Q: The target is a DUF3221 domain-containing protein from Bacillaceae, possibly a single domain of it.

Target sequence: MKKLILLLFVCLSGCSDPATLEGYVMKKDDHRILVVNGSDDYYNAIWLSNAFNEVDIGQYVHVWIDGPIAESFPAQGSVEKVEVVQVEKPKGATLTQEEVLKQLLSSKQVNQQDVIGVKNIEYDGAADVWKITLKPMVSASGDDQEVVLKWKDE

Starting minibinder: SKEEQLEEVEREFEEARQELQRRKEELRREYGPENAKEALIELRQKYQKKFHKLYKRYVKIARQ

The predicted pose of the binder on its target:
């Protein structure tokens, strides 16, 4: 009994997980959000509860995690706090970065079953297009090659 | 065989999860719970890369 209590106490002390992560909101489903960071460090593919109504698809977010993380791929966890990182609209652009990603992720260019990260997104003012580099992280085809898309600013 | 290769990847995945949990407990003991946060973040980032690589290997084998 006393040994079991000590083990439970150590377990409770050991259940806390990392406090923060950053990434794009790539999906919203079943009162959860999918946050993915498509940088060369692929550590942020995670389904998160408790932020569904605070963020929208295409936003870049800074998340503070509440409680333990279930270590799968994607991982699963709960949000203590979320902040939307404000991204300024580039000079000459009609769309914001958020609007571009929202259009792209709802389009036929993206398989809705895939988990995709954004490696890069930038506006080309001379051509009036957005250049978007995607990294498939979970793909129905199994193909993990980066894809570069040009997206019209309209 | 294909099935044996997939089972090996699944074993590696489970071993990595158990190793991560053990290393988290070691870091918490070494630093104490209040001082371990940054080290735990870095540790988890390392293992997320490992889990992603294991997932990609699993899918590659499964589609052969």
């Amino acid at each position: 009994m006393k040994k079991l209590i000590l083990l439970l106490f150590v377990c409770l002390s050991g259940c806390s997980d990392p406090a923060t992560l950053e990434g794009y909101v790539m999906k919203k489903d079943d009162h959860r959000i999918l946050v993915v960071n498509g940088s060369d460090d692929y550590y942020n593919a995670i389904w998160l509860s408790n932020a569904f109504n605070e963020v929208d698809i295409g936003q870049y977010v800074h998340v503070w995690i509440d409680g333990p993380i279930a270590e799968s791929f994607p991982a699963q966890g709960s949000v203590e706090k979320v902040e939307v990182v404000q991204v300024e609209k580039p000079k000459g652009a009609t769309l914001t970065q958020e609007e571009v990603l929202k259009q792209l992720l709802s389009s036929k260019q993206v398989n809705q079953q895939d988990v995709i990260g954004v490696k890069n997104i930038e506006y080309d003012g001379a051509a009036d297009v957005w250049k978007i580099t995607l990294k498939p992280m979970v793909s129905a085809s199994g193909d993990d090659q980066e894809v570069v898309l040009k997206w019209k600013d309209e | 065989s294909k099935e044996e290769q997939l089972e090996e990847v699944e074993r590696e995945f489970e071993e990595a999860r158990q190793e991560l949990q053990r290393r988290k407990e070691e870091l918490r003991r070494e630093y104490g719970p209040e001082n371990a946060k940054e080290a735990l973040i870095e540790l988890r980032q390392k293992y997320q890369k490992k889990f992603h690589k294991l997932y990609k290997r699993y899918v590659k084998i499964a589609r052969q």

A: All structures and binding outcomes here come from computation, not measurement.

Q: The binder's Phe13, on the first helix, grazes the target's Glu71 and Phe73. Would changing phenylalanine 13 to histidine hurt binding?

A: No, it is predicted to help, and this variant becomes the reference. His13 hydrogen bonds to the backbone of target Glu71, which phenylalanine's ring cannot do, and that may explain the gain. Binder Lys37 gains a salt bridge to target Asp17, while binder Lys24 and Arg28 lose their salt bridges.

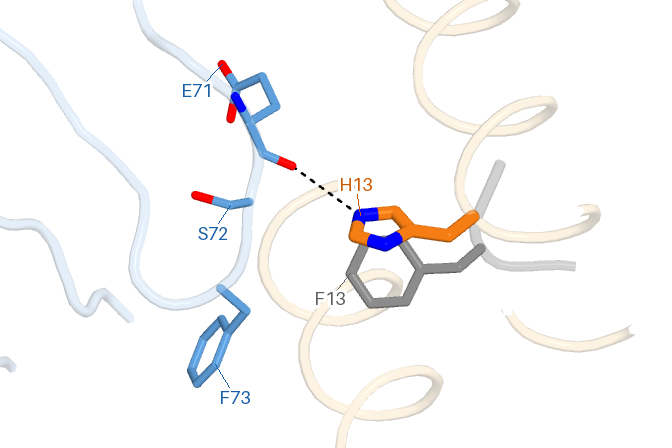
Phenylalanine 13 (gray) to histidine (orange), with target Glu71, Ser72 and Phe73 (blue). Throughout, dashed lines are the polar contacts of just the one model drawn; the description keeps to bonds found in a majority of the models.

Q: On the binder's second helix, Ile41 rests against the target's Pro18 and Thr20. Does isoleucine 41 to glutamine reduce affinity?

A: Yes, predicted affinity falls, so Ile41 stays. The variant has no reliable docked position. A polar amide probably suits this patch less well than a hydrocarbon side chain.

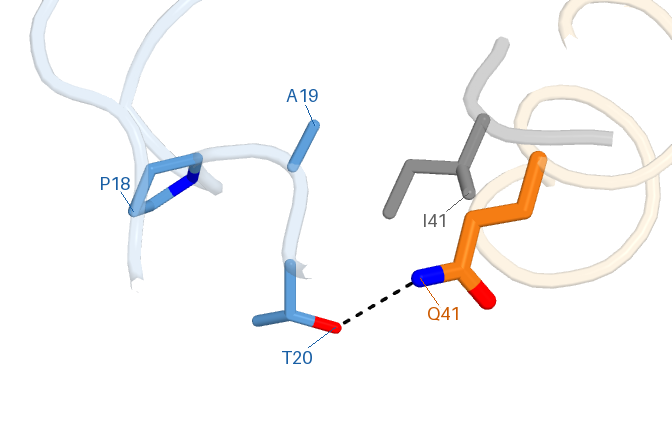
Isoleucine 41 to glutamine, with target Pro18, Ala19 and Thr20.

Q: Binder Gln45, a turn further along, only brushes target Asp41, Tyr42 and Asn44. If I order glutamine 45 to tyrosine, should I expect better or worse binding than the reference?

A: Better, by prediction, and the edit is kept. Tyr45 lies against target Leu21, Tyr42, Tyr43 and Asn44, and binder Gln48 now meets that asparagine too. The broad ring likely covers surface that glutamine left unused.

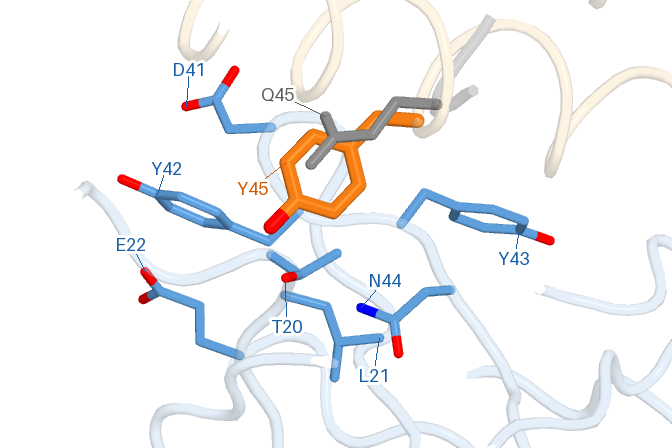
Glutamine 45 to tyrosine, with target Leu21, Tyr42, Tyr43 and Asn44.

Q: Back at binder Ile41, against target Pro18 and Thr20, does isoleucine 41 to valine loosen the hold?

A: Yes, the modelled hold is much weaker, and the reference stands. Valine keeps Thr20 but loses Pro18, and binder Gln48 loses a hydrogen bond to target Glu71. Taken with glutamine, this suggests the site needs both nonpolar character and enough reach.

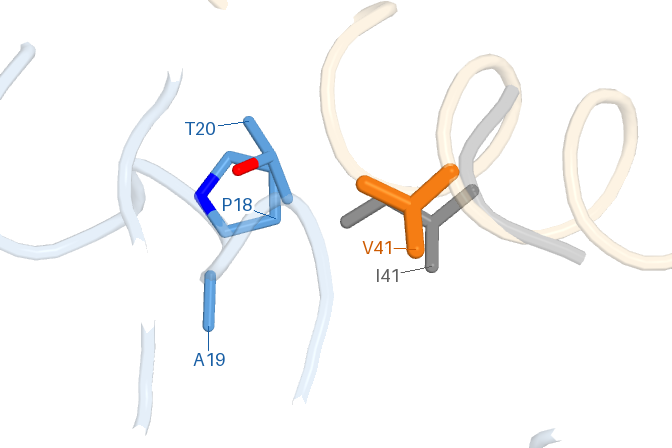
Isoleucine 41 to valine, with target Pro18, Ala19 and Thr20.

Q: Binder Glu38, on the second helix, leans on target Pro18. Does glutamate 38 to alanine make a stronger binder or a weaker one?

A: A stronger one, as computed, and it becomes the reference. Alanine hardly reaches Pro18, while binder Tyr45 gains a hydrogen bond to the backbone of target Glu22. Removing a negative charge near the target's Asp17 may be what helps.

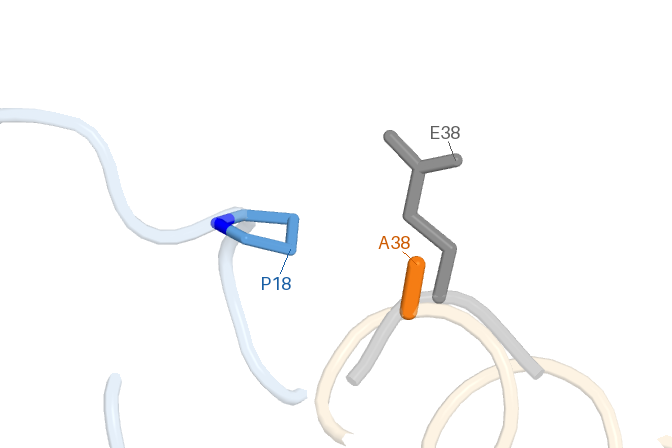
Glutamate 38 to alanine, with target Pro18.

Q: The binder's His52, on the second helix, touches target Tyr43, Phe73 and Met137, hydrogen bonding to Tyr43 and the Met137 backbone. Would histidine 52 to leucine hurt?

A: Yes, it is predicted to hurt badly, with no dependable binding arrangement, so His52 remains. Leucine can make neither hydrogen bond, and it probably fits among the aromatic neighbors less well than a flat ring.

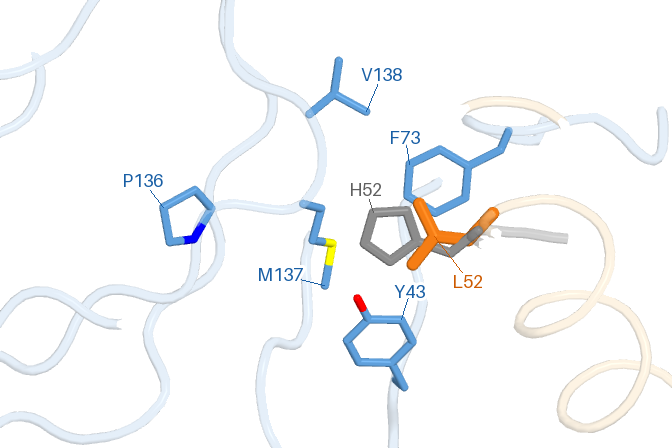
Histidine 52 to leucine, with target Tyr43, Phe73 and Met137.

Q: Binder Tyr55, on the next turn, sits against target Phe73 and Val138. Does tyrosine 55 to methionine reduce affinity?

A: No, predicted affinity rises, and Met55 is carried forward. It touches the same pair, and its flexible chain may let the binder settle more comfortably. Binder His13 now meets target Ser72, and binder Lys24 regains its salt bridge to target Glu71. Binder Gln48 trades a hydrogen bond with Glu71 for one with the Ser72 backbone, while binder Tyr45 loses its bond to target Glu22.

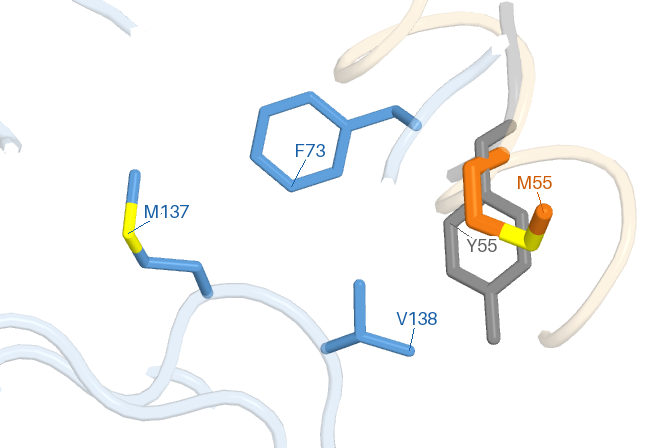
Tyrosine 55 to methionine, with target Phe73, Met137 and Val138.

Q: The binder's Arg17, on the first helix, lies along target Glu71. Would an order of arginine 17 to tyrosine bind better or worse?

A: Worse, the prediction says, so arginine stays. Tyrosine still touches Glu71, but binder His13 loses contact with target Ser72. The bulky ring may disturb the neighboring fit.

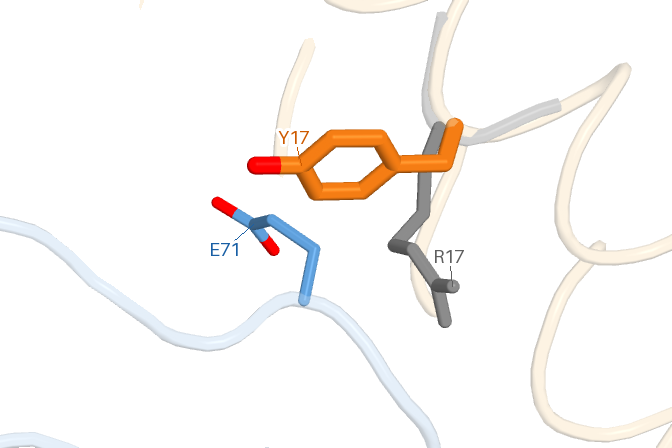
Arginine 17 to tyrosine, with target Glu71.

Q: Binder Arg44, on the second helix, presses on target Ile69 and Glu71 and forms a salt bridge with the latter. Does arginine 44 to glutamine weaken the hold?

A: Yes, greatly in the model, and the edit is dropped. Glutamine keeps Ile69 and hydrogen bonds to the backbone of target Ala70, but the binder shifts, and its His13, Ile41 and Tyr45 lose contacts. A neutral hydrogen bond apparently cannot replace the charge pair.

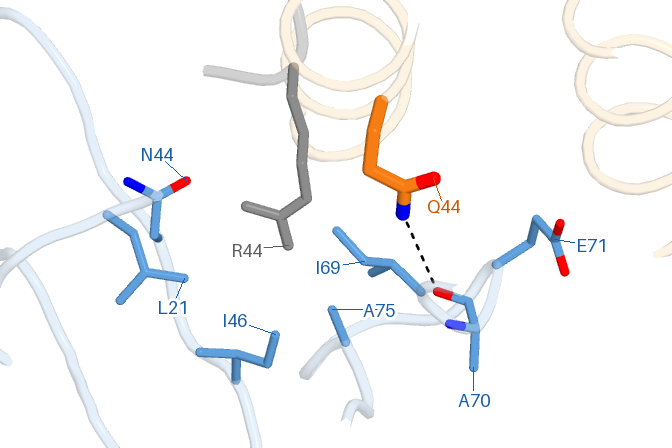
Arginine 44 to glutamine, with target Ile69, Ala70 and Glu71.

Q: Binder Lys24, on the first helix, also forms a salt bridge with target Glu71. Is lysine 24 to tyrosine stronger or weaker than the reference?

A: Weaker, as predicted, so Lys24 stays. Tyrosine finds no lasting partner. Binder Lys37 loses its bridge to target Asp17, and binder Ile41 swaps target Pro18 for Leu21. Losing a positive charge beside an acidic loop probably contributes.

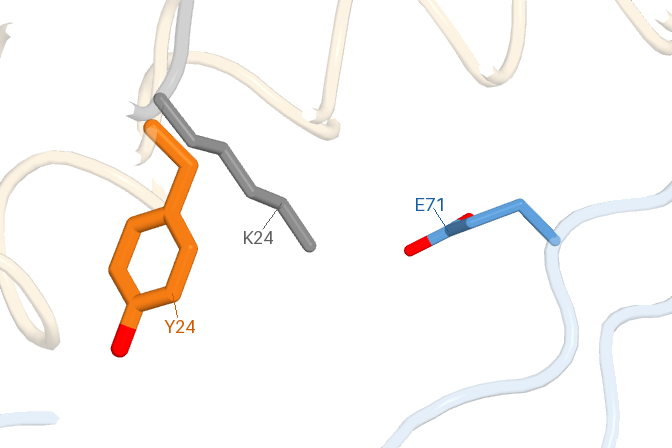
Lysine 24 to tyrosine, with target Glu71.

Q: At that same bridge to target Glu71, would lysine 24 to glutamate hurt?

A: Yes, it is expected to hurt severely, and no convincing complex emerges. Two negative charges likely repel, which would explain why this fares worse than neutral tyrosine. The reference is unchanged.

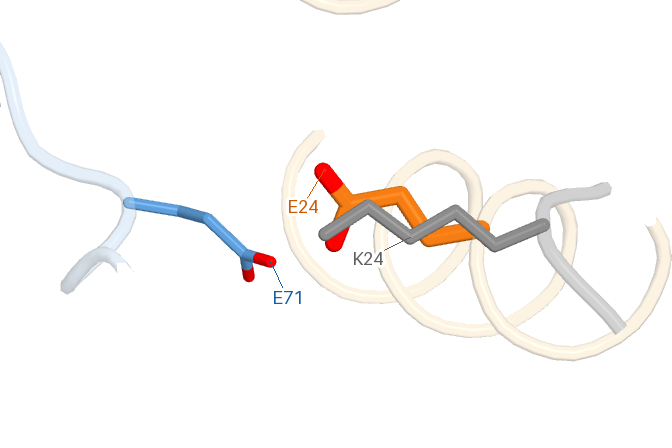
Lysine 24 to glutamate, with target Glu71.

Q: Binder Gln48, midway along the second helix, touches target Tyr43, Asn44 and Phe73 and hydrogen bonds to the backbones of target Ala45 and Ser72. Does glutamine 48 to lysine reduce affinity?

A: Yes, computed affinity drops sharply, and the placement becomes uncertain, so Gln48 stays. Glutamine's amide both donates and accepts hydrogen bonds. Lysine only donates, and it would probably bury a charge here.

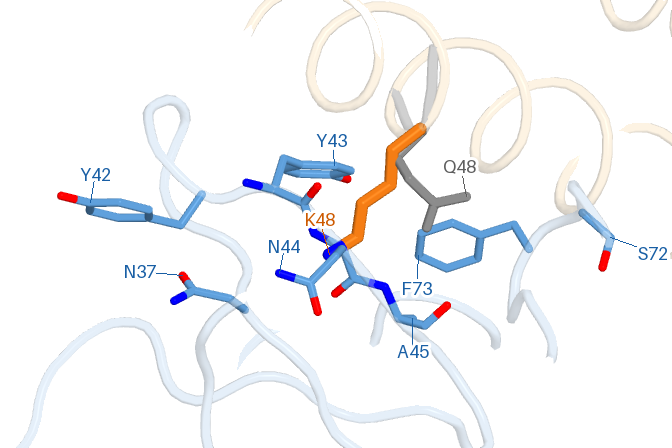
Glutamine 48 to lysine, laid onto the earlier design's pose, with target Tyr43, Asn44, Ala45, Ser72 and Phe73.

Q: Returning to binder Arg17, alongside target Glu71, is arginine 17 to isoleucine a better or worse variant to order?

A: Neither; predicted binding is about the same, and the reference stands. Isoleucine only skims Glu71, and that target residue also loses its salt bridge with binder Lys24 and its packing against binder Arg44. The contacts don't explain why this costs nothing, but charge at position 17 seems dispensable.

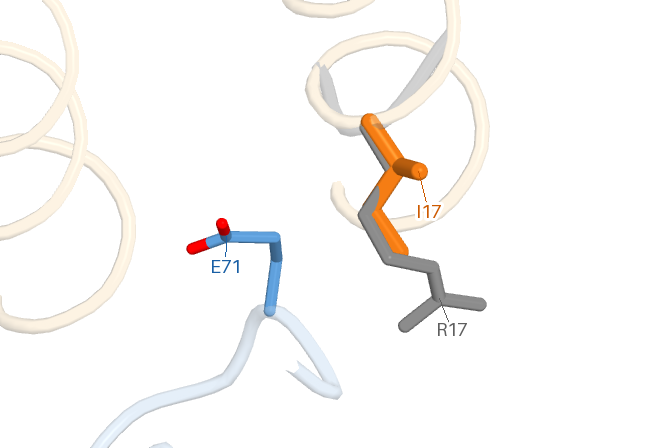
Arginine 17 to isoleucine, with target Glu71.

Q: Binder Met55 nestles against target Phe73 and Val138. Does methionine 55 to leucine loosen the hold?

A: Yes, the predicted hold is far weaker, so methionine stays. Leucine touches both residues, but the binder moves. Its branched shape may not fit where the slimmer chain does.

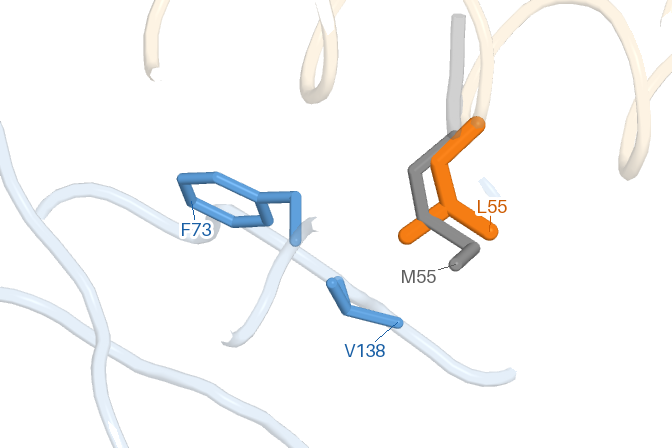
Methionine 55 to leucine, with target Phe73 and Val138.

Q: Binder Arg44 still spans target Ile69 and Glu71. Is arginine 44 to methionine stronger or weaker?

A: Much weaker by prediction, with no trustworthy docking, and it is set aside. Methionine mimics arginine's long stem without its charged tip, which again points to the salt bridge.

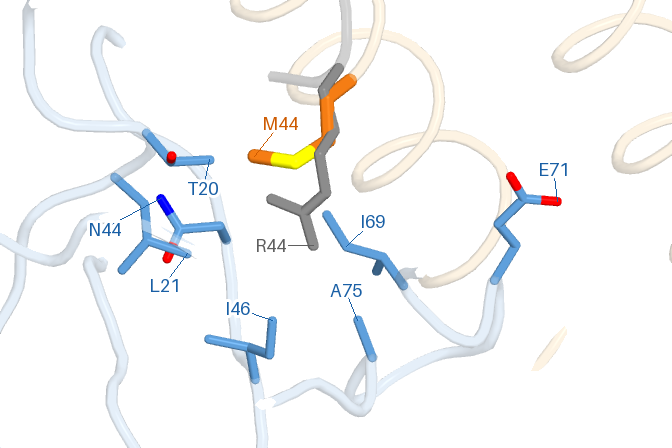
Arginine 44 to methionine, with target Ile69 and Glu71.

Q: Given binder Gln48's hydrogen bonds to the backbones of target Ala45 and Ser72, would glutamine 48 to isoleucine hurt?

A: Yes, a large loss is predicted, so glutamine remains. Isoleucine still touches target Tyr43, Asn44 and Phe73 but makes neither bond, and binder Arg44, Tyr45 and Lys49 each lose a contact. Packing alone seems insufficient where backbone groups need partners.

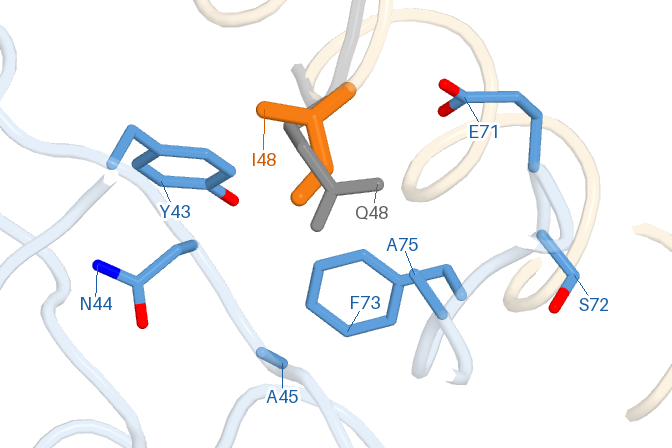
Glutamine 48 to isoleucine, with target Tyr43, Asn44, Ala45, Ser72 and Phe73.

Q: Binder Leu20, on the first helix, rests on target Glu71. Does leucine 20 to alanine reduce affinity?

A: Yes, modelled affinity falls steeply, and Leu20 is retained. Alanine makes no consistent contact, binder Arg44 loses Glu71 along with the salt bridge, and binder Gln48 loses target Tyr43. Leucine probably braces the glutamate where arginine can reach it.

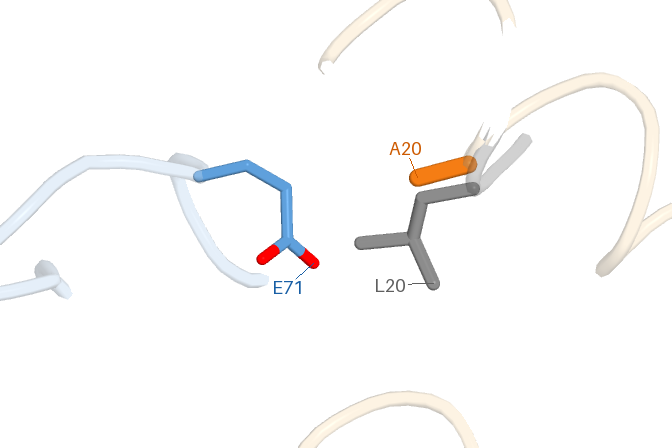
Leucine 20 to alanine, with target Glu71.

Q: With binder Met55 against target Phe73 and Val138, would ordering methionine 55 to phenylalanine give better or worse binding?

A: Far worse, as computed, so Met55 stays. Phenylalanine keeps only Val138, and binder His13, Lys24 and Arg44 lose contacts with target Ser72 or Glu71. Since tyrosine and leucine also trail methionine, an unbranched, flexible chain seems to matter.

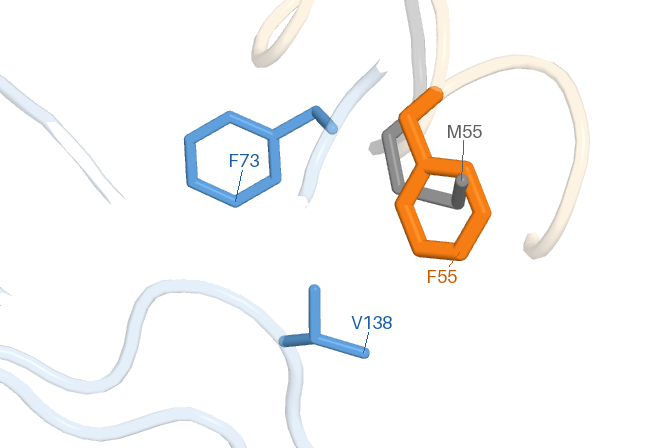
Methionine 55 to phenylalanine, with target Phe73 and Val138.

Q: Binder Arg44 touches target Ile69 and pairs with Glu71. Does arginine 44 to phenylalanine weaken the hold?

A: Yes, the predicted hold drops greatly, and arginine stays. The ring meets target Leu21, Asn44 and Ile69. Binder Gln21 gains a hydrogen bond to target Glu71 and binder Phe51 reaches target Phe73, while binder Ile41 and Gln48 each lose a contact. The added packing apparently cannot make up for the salt bridge.

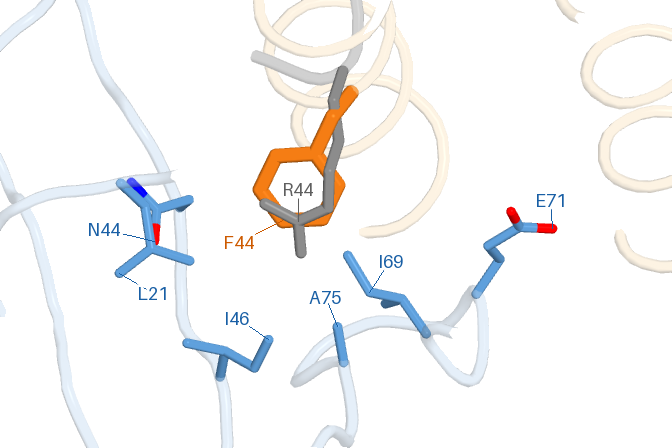
Arginine 44 to phenylalanine, with target Leu21, Asn44, Ile69 and Glu71.

Q: Which design is best overall?

A: The one combining phenylalanine 13 to histidine, glutamate 38 to alanine, glutamine 45 to tyrosine and tyrosine 55 to methionine. It is predicted to bind far better than the start, with a confidently modelled interface.

Its sequence: SKEEQLEEVEREHEEARQELQRRKEELRREYGPENAKAALIELRYKYQKKFHKLMKRYVKIARQ

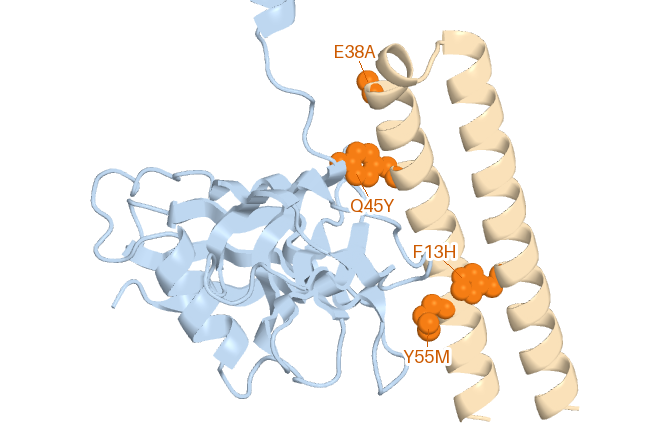
The final complex, target pale blue and binder pale orange, with side chains that differ from the start as orange spheres.

Q: What does this target want from a binder?

A: The predictions favor surrounding the target's Glu71 with binder Arg44 and Lys24 for positive charge, Leu20 for support and His13 for a backbone hydrogen bond. Along the binder's second helix, they favor Gln48 and His52 as hydrogen-bonding anchors, a nonpolar side chain with isoleucine's reach at 41, a broad tyrosine at 45, flexible methionine at 55 and small, neutral alanine at 38. Binder Lys37, Lys49 and Lys56 pair with target Asp17, Asp40 and Asp144, though no variant tests them.

They disfavor uncharged replacements at binder position 44, acid or tyrosine at 24, shrinking 20 or 41, and branched or aromatic side chains at 55. Position 17 tolerates isoleucine, though tyrosine costs something. Swapping either anchor for a hydrocarbon, or putting lysine at 48, is predicted to cost a great deal.